The target was the YcgL domain-containing protein NCTC12872_00483 from Gammaproteobacteria, possibly a single domain of it. The site spanned helices, strands and loops, mixing hydrophobic and charged side chains.

Target sequence: MICAIYRSSKKEGMYLYIEKKEDFSSLPEELLNSFGKPQFAMLFNLKGEKQLRIASNDEVLNTIKQQGFYLQVPPLPENLLNSLK

Starting antibody Fv: VH: DVQLQESGPSLVKPSQTLSLTCSVTGDPDPKEVWSWIRKFPGNRLEYMGYVTYDGSTKYNPSLKSRISITRDTSKNQYYLDLNSVTTEDTATYYCANYDGNYWGQGTLVTVSA VL: DIVLTQSPATLSVTPGNSVSLSCRASQSVDLFIHWYQQKSHESPRLLIKYLAQRASGIPSRFRGRGRGTRFRLSINSVETEDFGMYFCQQTNKFPITFGGGTKLEIK

The predicted pose of the binder on its target:
């Protein structure tokens, strides 16, 4: 599966993964409102060689299959600073 | 298969320190954040605090002067110390990861003279 | 501290019917609202994280909805395995807090 990854306009470090680019129909409206205007970041092959940094490709793939989206929430502030080093 | 198990005394006298251990098996994420939560009689849950992989802690202000959470990374063990306990500290104590995916089975600690 | 108020305290339902459990926050928790199930003599089980994302292995009959300070957990076609306690939790502001719970019981 190739997914589309979007950056949150409201919440730095929060990302949204969906199967079809620009198709947000699987998200509850209130969740999308809290996420903010999605800003397209990239396409990503969940079955490819490259691995996501924060979550397993399989976890993301299975969640998208189950509910139509995956929401990546940033780690705790102290952990985020260490991760950026 | 990450698994958590609380251990420690089931009976503690007032004014003593309640000390519990959370043992983690099954190859946990080395950057995991570990929490202690307790459930009082009457089904009230209280989040006590957490410890991060680098040893940073954050404690519920209601417990700030009495609580300590520490870790031994080489043993995958996480410790709760609660000082100067009273009968109001009688509860079932759980360890869990911060995200709430993994919980221990819980251990009932009774504070009684 | 952010207070989470759950209602009703007890909800009696016949298996096969649908229910909706309420959680109200004393101030906005944004999308940082989560739901747990706890059956007798078991540990809490994460059902819904971040408003509407089902945890791994959670059946689609469980759905989280809400906005601002008002949140609901829906269970469509309740099964006998669903009876127990349900807690909402917020992680928007420390200390992390839980609601007082709703007991879902057989009618």
């Amino acid at each position: 599966m190739i997914c589309a990854i979007y950056r949150s306009s409201k919440k730095e470090g929060m990302y949204l993964y969906i199967e079809k680019k620009e198709d947000f129909s699987s998200l509850p409206e209130e969740l999308l409102n809290s996420f903010g205007k999605p800003q397209f970041a990239m396409l990503f092959n969940l079955k490819g060689e490259k691995q996501l940094r924060i979550a397993s490709n399989d976890e993301v793939l299975n969640t998208i299959k189950q509910q139509g989206f995956y929401l990546q929430v940033p780690p705790l502030p102290e952990n985020l600073l260490n991760s950026l080093k | 298969d990450v698994q958590l198990q609380e251990s420690g005394p089931s009976l503690v006298k007032p004014s003593q320190t309640l000390s519990l251990t959370c043992s983690v098996t099954g190859d946990p994420d080395p950057k995991e954040v570990w929490s202690w939560i307790r459930k009082f009689p009457g089904n009230r849950l209280e989040y006590m605090g957490y410890v991060t992989y680098d040893g940073s802690t954050k404690y519920n202000p209601s417990l700030k002067s009495r609580i300590s959470i520490t870790r031994d990374t080489s043993k995958n063990q996480y410790y709760l110390d609660l000082n100067s306990v009273t009968t109001e500290d009688t509860a079932t104590y759980y360890c869990a990861n911060y995200d709430g995916n993994y919980w221990g089975q819980g251990t009932l600690v009774t504070v009684s003279a | 501290d952010i207070v989470l108020t759950q209602s009703p305290a007890t909800l009696s339902v016949t298996p096969g019917n649908s229910v909706s459990l309420s959680c109200r926050a004393s101030q906005s928790v944004d999308l940082f609202i989560h739901w747990y199930q706890q059956k007798s003599h078991e540990s809490p089980r994460l059902l819904i994280k971040y408003l509407a994302q089902r945890a791994s292995g959670i059946p689609s009959r469980f759905r989280g909805r809400g906005r601002g300070t008002r949140f609901r957990l829906s269970i469509n076609s309740v099964e006998t395995e669903d009876f127990g306690m349900y807690f909402c939790q917020q992680t928007n502001k420390f200390p992390i807090t839980f609601g007082g719970g709703t007991k879902l019981e057989i009618k």

Numbering is sequential along each chain; H: and L: mark the antibody's heavy and light chains, and unprefixed residues are the target's. Each round was compared with the parent, the best design so far. All structures and binding effects were computed, and none was tested experimentally.

Round 1 made H:Lys58→Leu in CDR-H2, where the lysine had no persistent target contact. The modelled interaction got stronger, and the substitution was kept. Leucine packed against Leu84, probably giving that helical residue a better-matched, nonpolar partner.

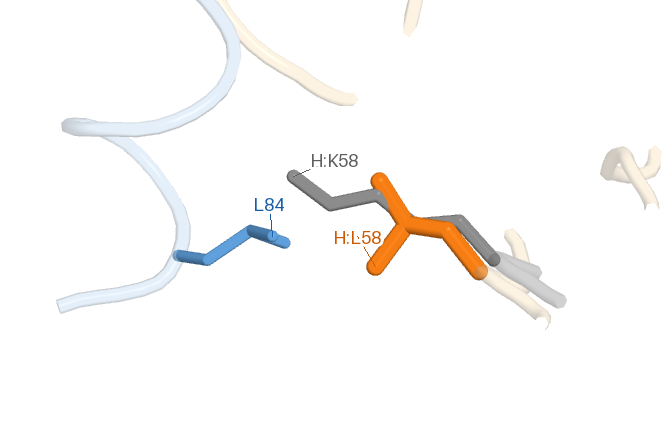
H:Lys58→Leu beside Leu84, with the old side chain gray, the new one orange and target residues blue. In every panel, a dashed line is a polar contact in that particular model; a bond that most other predictions lack is treated as absent in the text.

Round 2 tested H:Tyr98→Ala + L:Leu51→Tyr. The CDR-H3 tyrosine had touched Leu76 and Leu80, and the CDR-L2 leucine Glu30 and Leu31. The pair scored below the parent. Alanine no longer reached Leu80, while the new tyrosine added Pro28 as L:Ala52 lost it. Either reduced packing or crowding could have been responsible.

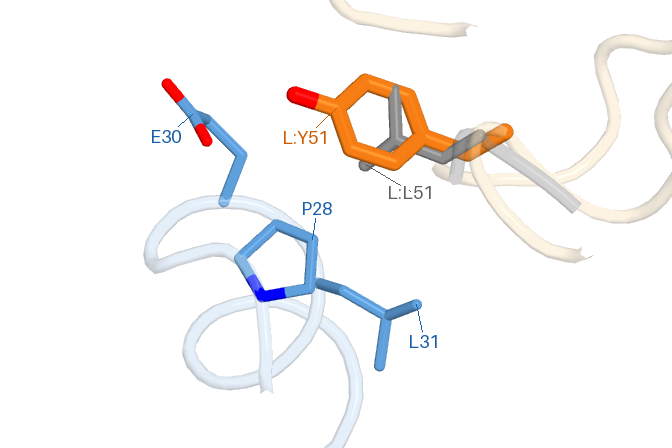
L:Leu51→Tyr with Pro28, Glu30 and Leu31.

Round 3 combined L:Leu31→Phe + L:Leu51→Phe. In CDR-L1, L:Leu31 had rested against Lys11, Met14, Leu31 and Ser34, with L:Leu51 sharing the target's Leu31. Binding was predicted to weaken sharply. L:Phe31 traded Lys11 for Leu71, and L:Phe51 traded Glu30 for Pro28, suggesting that the rigid rings fitted this shared surface poorly.

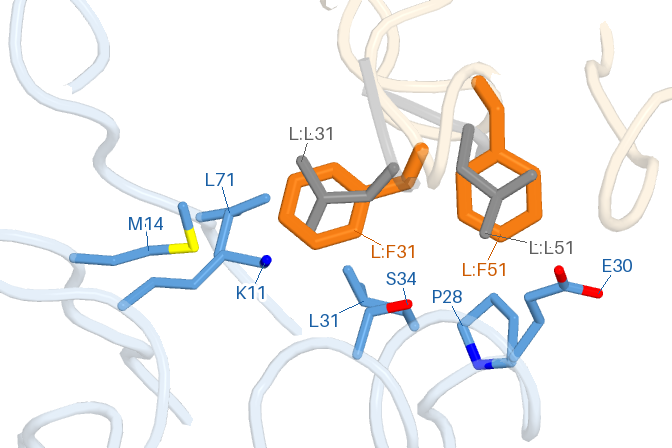
L:Leu31→Phe + L:Leu51→Phe with Lys11, Met14, Pro28, Glu30, Leu31, Ser34 and Leu71.

Round 4 introduced L:Leu31→Arg + L:Phe32→Tyr, replacing the same CDR-L1 leucine and a neighbor that had touched Lys11, Met14, Pro77 and Asn79. The design scored far below the parent. Its binding position could not be modelled reliably, although a positive charge beside Lys11 and nonpolar Met14 was a plausible liability.

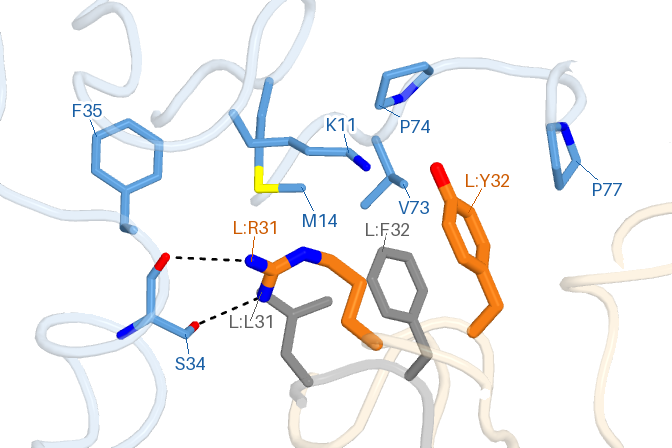
L:Leu31→Arg + L:Phe32→Tyr with Lys11, Met14, Ser34, Phe35, Val73, Pro74 and Pro77.

In round 5, H:Tyr98→Ser + L:Phe32→Ile replaced the rings lying against Leu76 and Leu80 and between Lys11 and Pro77, respectively. The modelled interaction got weaker. Serine retained only Leu76, isoleucine merely grazed Met14, Val73 and Asn79, and L:Leu31 lost Lys11 and Leu31 while gaining Leu71. The smaller side chains probably left space unfilled.

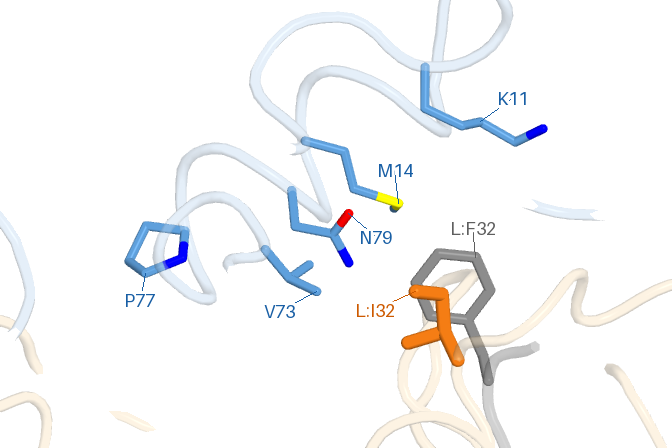
L:Phe32→Ile with Lys11, Met14, Val73, Pro77 and Asn79.

Round 6 paired H:Asn101→Arg + L:Phe32→Tyr. The CDR-H3 asparagine had no lasting contact, while the phenylalanine lay against Lys11, Met14, Pro77 and Asn79. The pair was predicted to boost binding and was carried forward. Arginine formed a salt bridge with Glu59, and tyrosine lost Met14 but hydrogen-bonded to Asn79; either polar contact could have helped. Tolerance of tyrosine here implicated L:Arg31 in round 4.

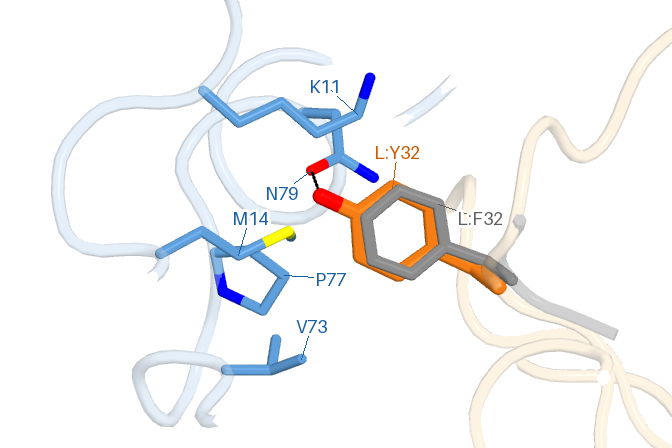
L:Phe32→Tyr with Lys11, Met14, Val73, Pro77 and Asn79.

Round 7 applied H:Tyr50→Phe + L:Arg54→Leu. The CDR-H2 tyrosine had packed against Leu76, and the CDR-L2 arginine had hydrogen-bonded to the Gln66 backbone and, through its own backbone, to Gln67. This design scored above the parent and replaced it. Phenylalanine kept Leu76, while leucine leaned on Gln66 and preserved the Gln67 bond. Nearby, L:Gln53 gained Thr63, though other contacts were lost. Shedding polar groups may have made burial easier, but neither substitution was isolated.

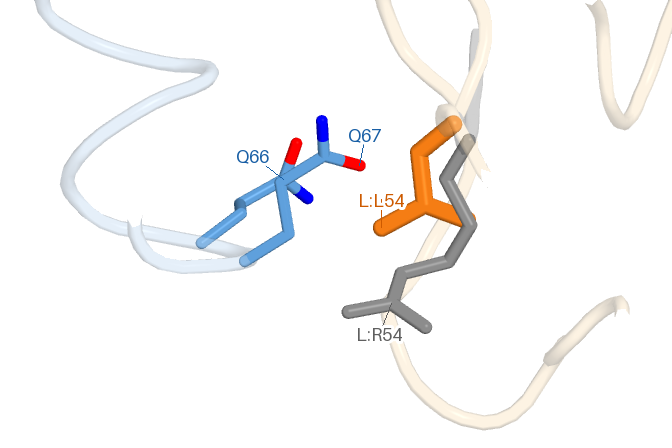
L:Arg54→Leu with Gln66 and Gln67.

Round 8 made H:Thr57→Ser at a CDR-H2 residue that only brushed Leu84. Predicted binding was essentially unchanged, and the parent stood. Serine made no regular contact, suggesting that the threonine methyl contributed little.

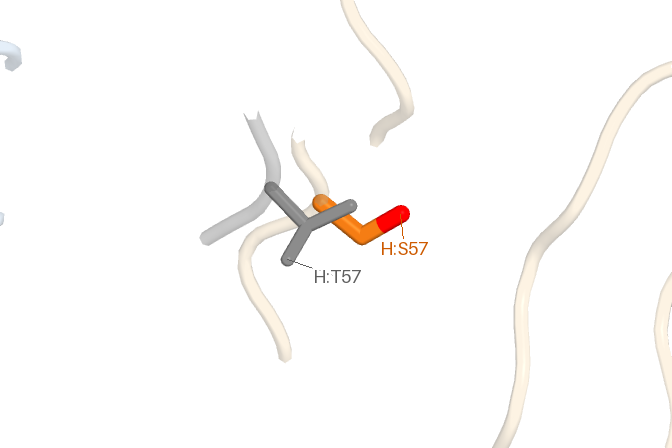
H:Thr57→Ser, with no target residue close enough to be drawn.

In round 9, L:Leu54→Trp + L:Ile96→Asn altered the leucine against Gln66 and a CDR-L3 isoleucine at the fringe of Leu80. The substitutions were predicted to diminish binding. Tryptophan covered Gln66 and Gln67, asparagine made no stable contact, and L:Gln53 lost Tyr70. Added bulk or new polarity near Leu80 may have been the cost.

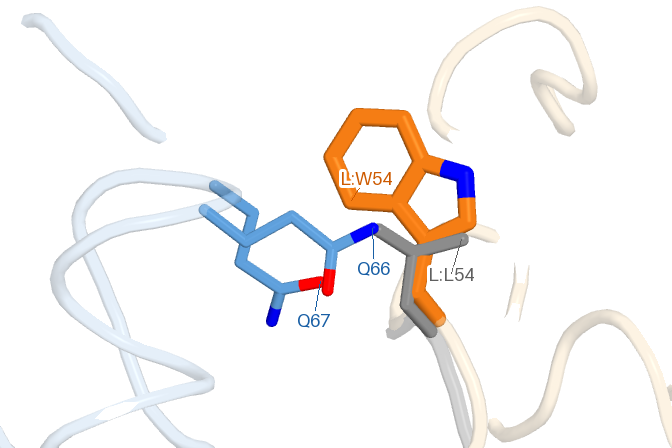
L:Leu54→Trp with Gln66 and Gln67.

Round 10 tested H:Leu58→Gln + L:Asp30→Asn. The leucine had packed against Ser83 and Leu84, and the CDR-L1 aspartate had formed a salt bridge with Lys11 and a hydrogen bond with Ser34. The result scored below the parent. Glutamine hydrogen-bonded to Ser83 and still touched Leu84, while asparagine hydrogen-bonded to Lys11 and Ser34. These bonds apparently did not repay the lost charge pair, the reduced hydrophobicity, or both.

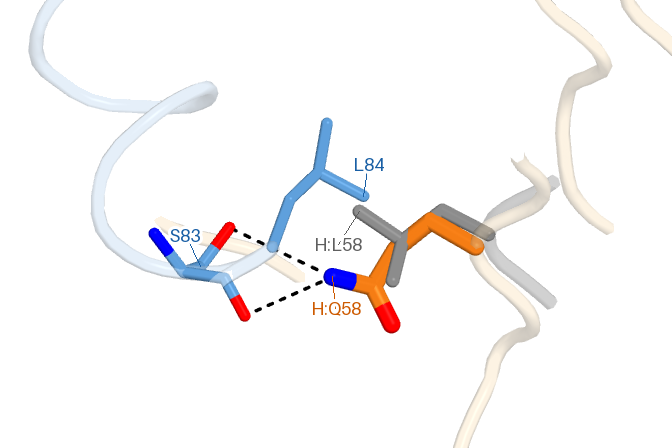
H:Leu58→Gln with Ser83 and Leu84.

Round 11 combined H:Val33→Leu + L:Leu51→Lys. The CDR-H1 valine had just reached Leu76, and the leucine had covered Glu30 and Leu31. The modelled interaction got much weaker. H:Leu33 packed against Leu76, but lysine lost Leu31 and touched Glu30 without a salt bridge. L:Tyr50 also lost Leu71 and L:Ala52 lost Pro28, consistent with a charge unsettling this hydrophobic patch, though H:Leu33 may have contributed.

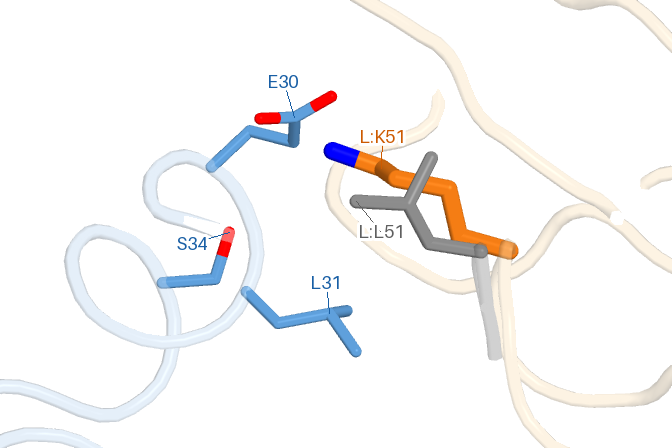
L:Leu51→Lys with Glu30, Leu31 and Ser34.

Round 12 introduced H:Phe50→Trp + L:Ala52→Ile, at residues touching Leu76 and Pro28, respectively. A large drop in binding was predicted. Tryptophan added Leu80 and isoleucine added Leu31 and Phe69, but L:Leu51 lost Glu30 and Leu31, and L:Tyr50 lost Leu71. The extra bulk probably displaced existing CDR-L2 packing.

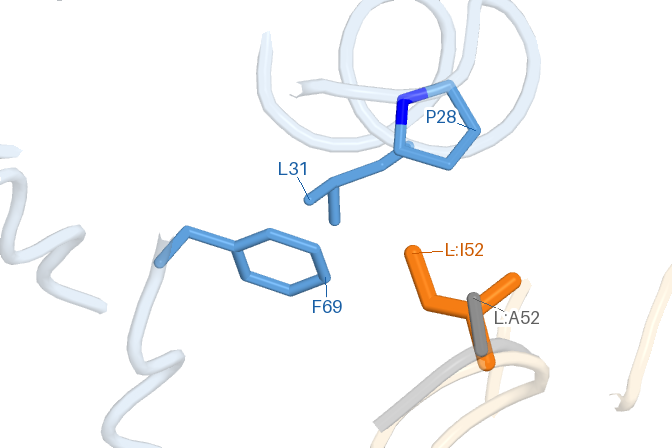
L:Ala52→Ile with Pro28, Leu31 and Phe69.

Round 13 made L:Ser56→Arg at a CDR-L2 position in marginal contact with Glu59. The design scored level with the parent and was not adopted. Arginine remained equally peripheral and formed no salt bridge, so proximity to an opposite charge was apparently insufficient.

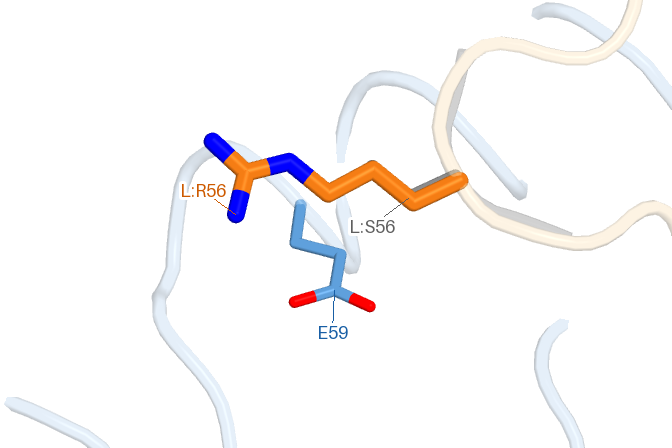
L:Ser56→Arg with Glu59.

In round 14, L:Leu51→Gly removed the side chain lying on Glu30 and Leu31. This was predicted to weaken binding severely. Glycine held no target contact and L:Ala52 lost Pro28, although framework residues L:Arg65 and L:Gly66 bonded to Glu30. As a lone substitution, it showed most directly that the leucine mattered, probably by covering Leu31 and steadying the loop.

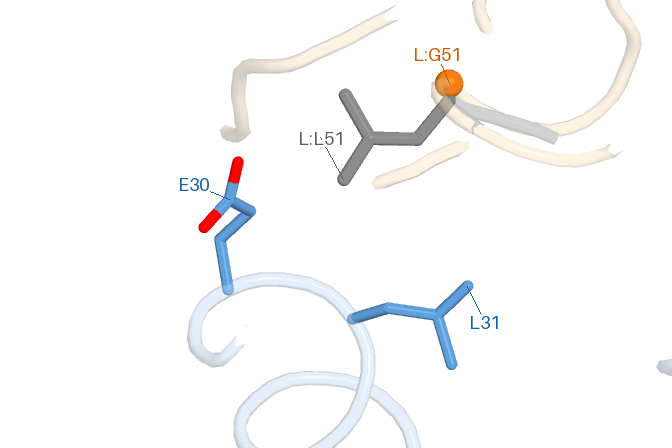
L:Leu51→Gly with Glu30 and Leu31.

Round 15 paired L:Tyr32→Phe + L:Leu54→Gly. The tyrosine had touched Lys11, Pro77 and Asn79, and the leucine Gln66. The modelled interaction held about steady, and the parent was retained. Phenylalanine kept the same partners, and glycine kept the backbone bond to Gln67. Unless their effects cancelled, neither the hydroxyl nor the leucine side chain was essential, which hinted that H:Arg101 mattered more in round 6.

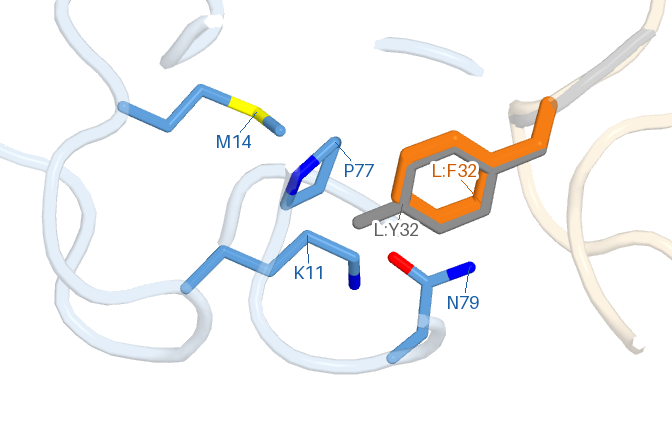
L:Tyr32→Phe with Lys11, Met14, Pro77 and Asn79.

The best design came from round 7 and carried H:Tyr50→Phe + H:Lys58→Leu + H:Asn101→Arg + L:Phe32→Tyr + L:Arg54→Leu. It scored far above the starting design, with a confidently modelled interface.

Final sequence: VH: DVQLQESGPSLVKPSQTLSLTCSVTGDPDPKEVWSWIRKFPGNRLEYMGFVTYDGSTLYNPSLKSRISITRDTSKNQYYLDLNSVTTEDTATYYCANYDGRYWGQGTLVTVSA VL: DIVLTQSPATLSVTPGNSVSLSCRASQSVDLYIHWYQQKSHESPRLLIKYLAQLASGIPSRFRGRGRGTRFRLSINSVETEDFGMYFCQQTNKFPITFGGGTKLEIK

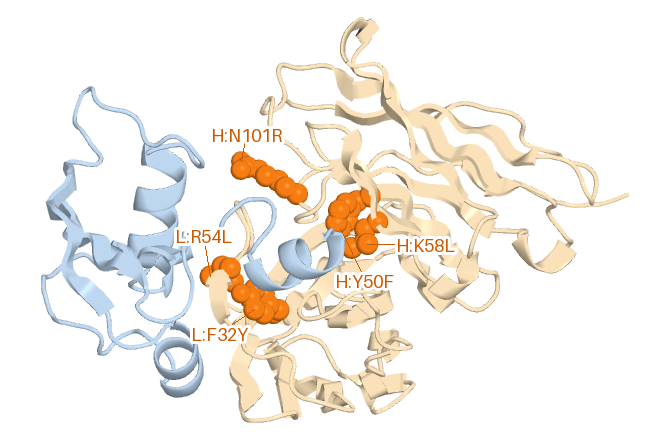
The whole final complex, with the target pale blue, the binder pale orange and side chains that differ from the start as orange spheres.

Overall, the predictions favored closely fitted hydrophobic side chains flanked by charge pairs. Single substitutions supported leucine at L:51, against Glu30 and Leu31, and at H:58, against Leu84. Paired substitutions suggested leucine at L:31 near Met14, a small residue at L:52 against Pro28, phenylalanine or tyrosine at L:32 against Pro77, and rings at H:50 and H:98 over Leu76. The favored salt bridges joined L:Asp30 to Lys11 and H:Arg101 to Glu59. L:Tyr50 and L:Gln53 also engaged Leu71 but were never varied, while H:57 and L:56 tolerated the changes tried.

The predictions disfavored designs with aromatic bulk or positive charge at L:31 or L:51, glycine at L:51, smaller residues at H:98 or L:32, or larger ones at H:50, L:52 or L:54. Added contacts were no guarantee of stronger predicted binding, particularly when neighboring residues lost theirs.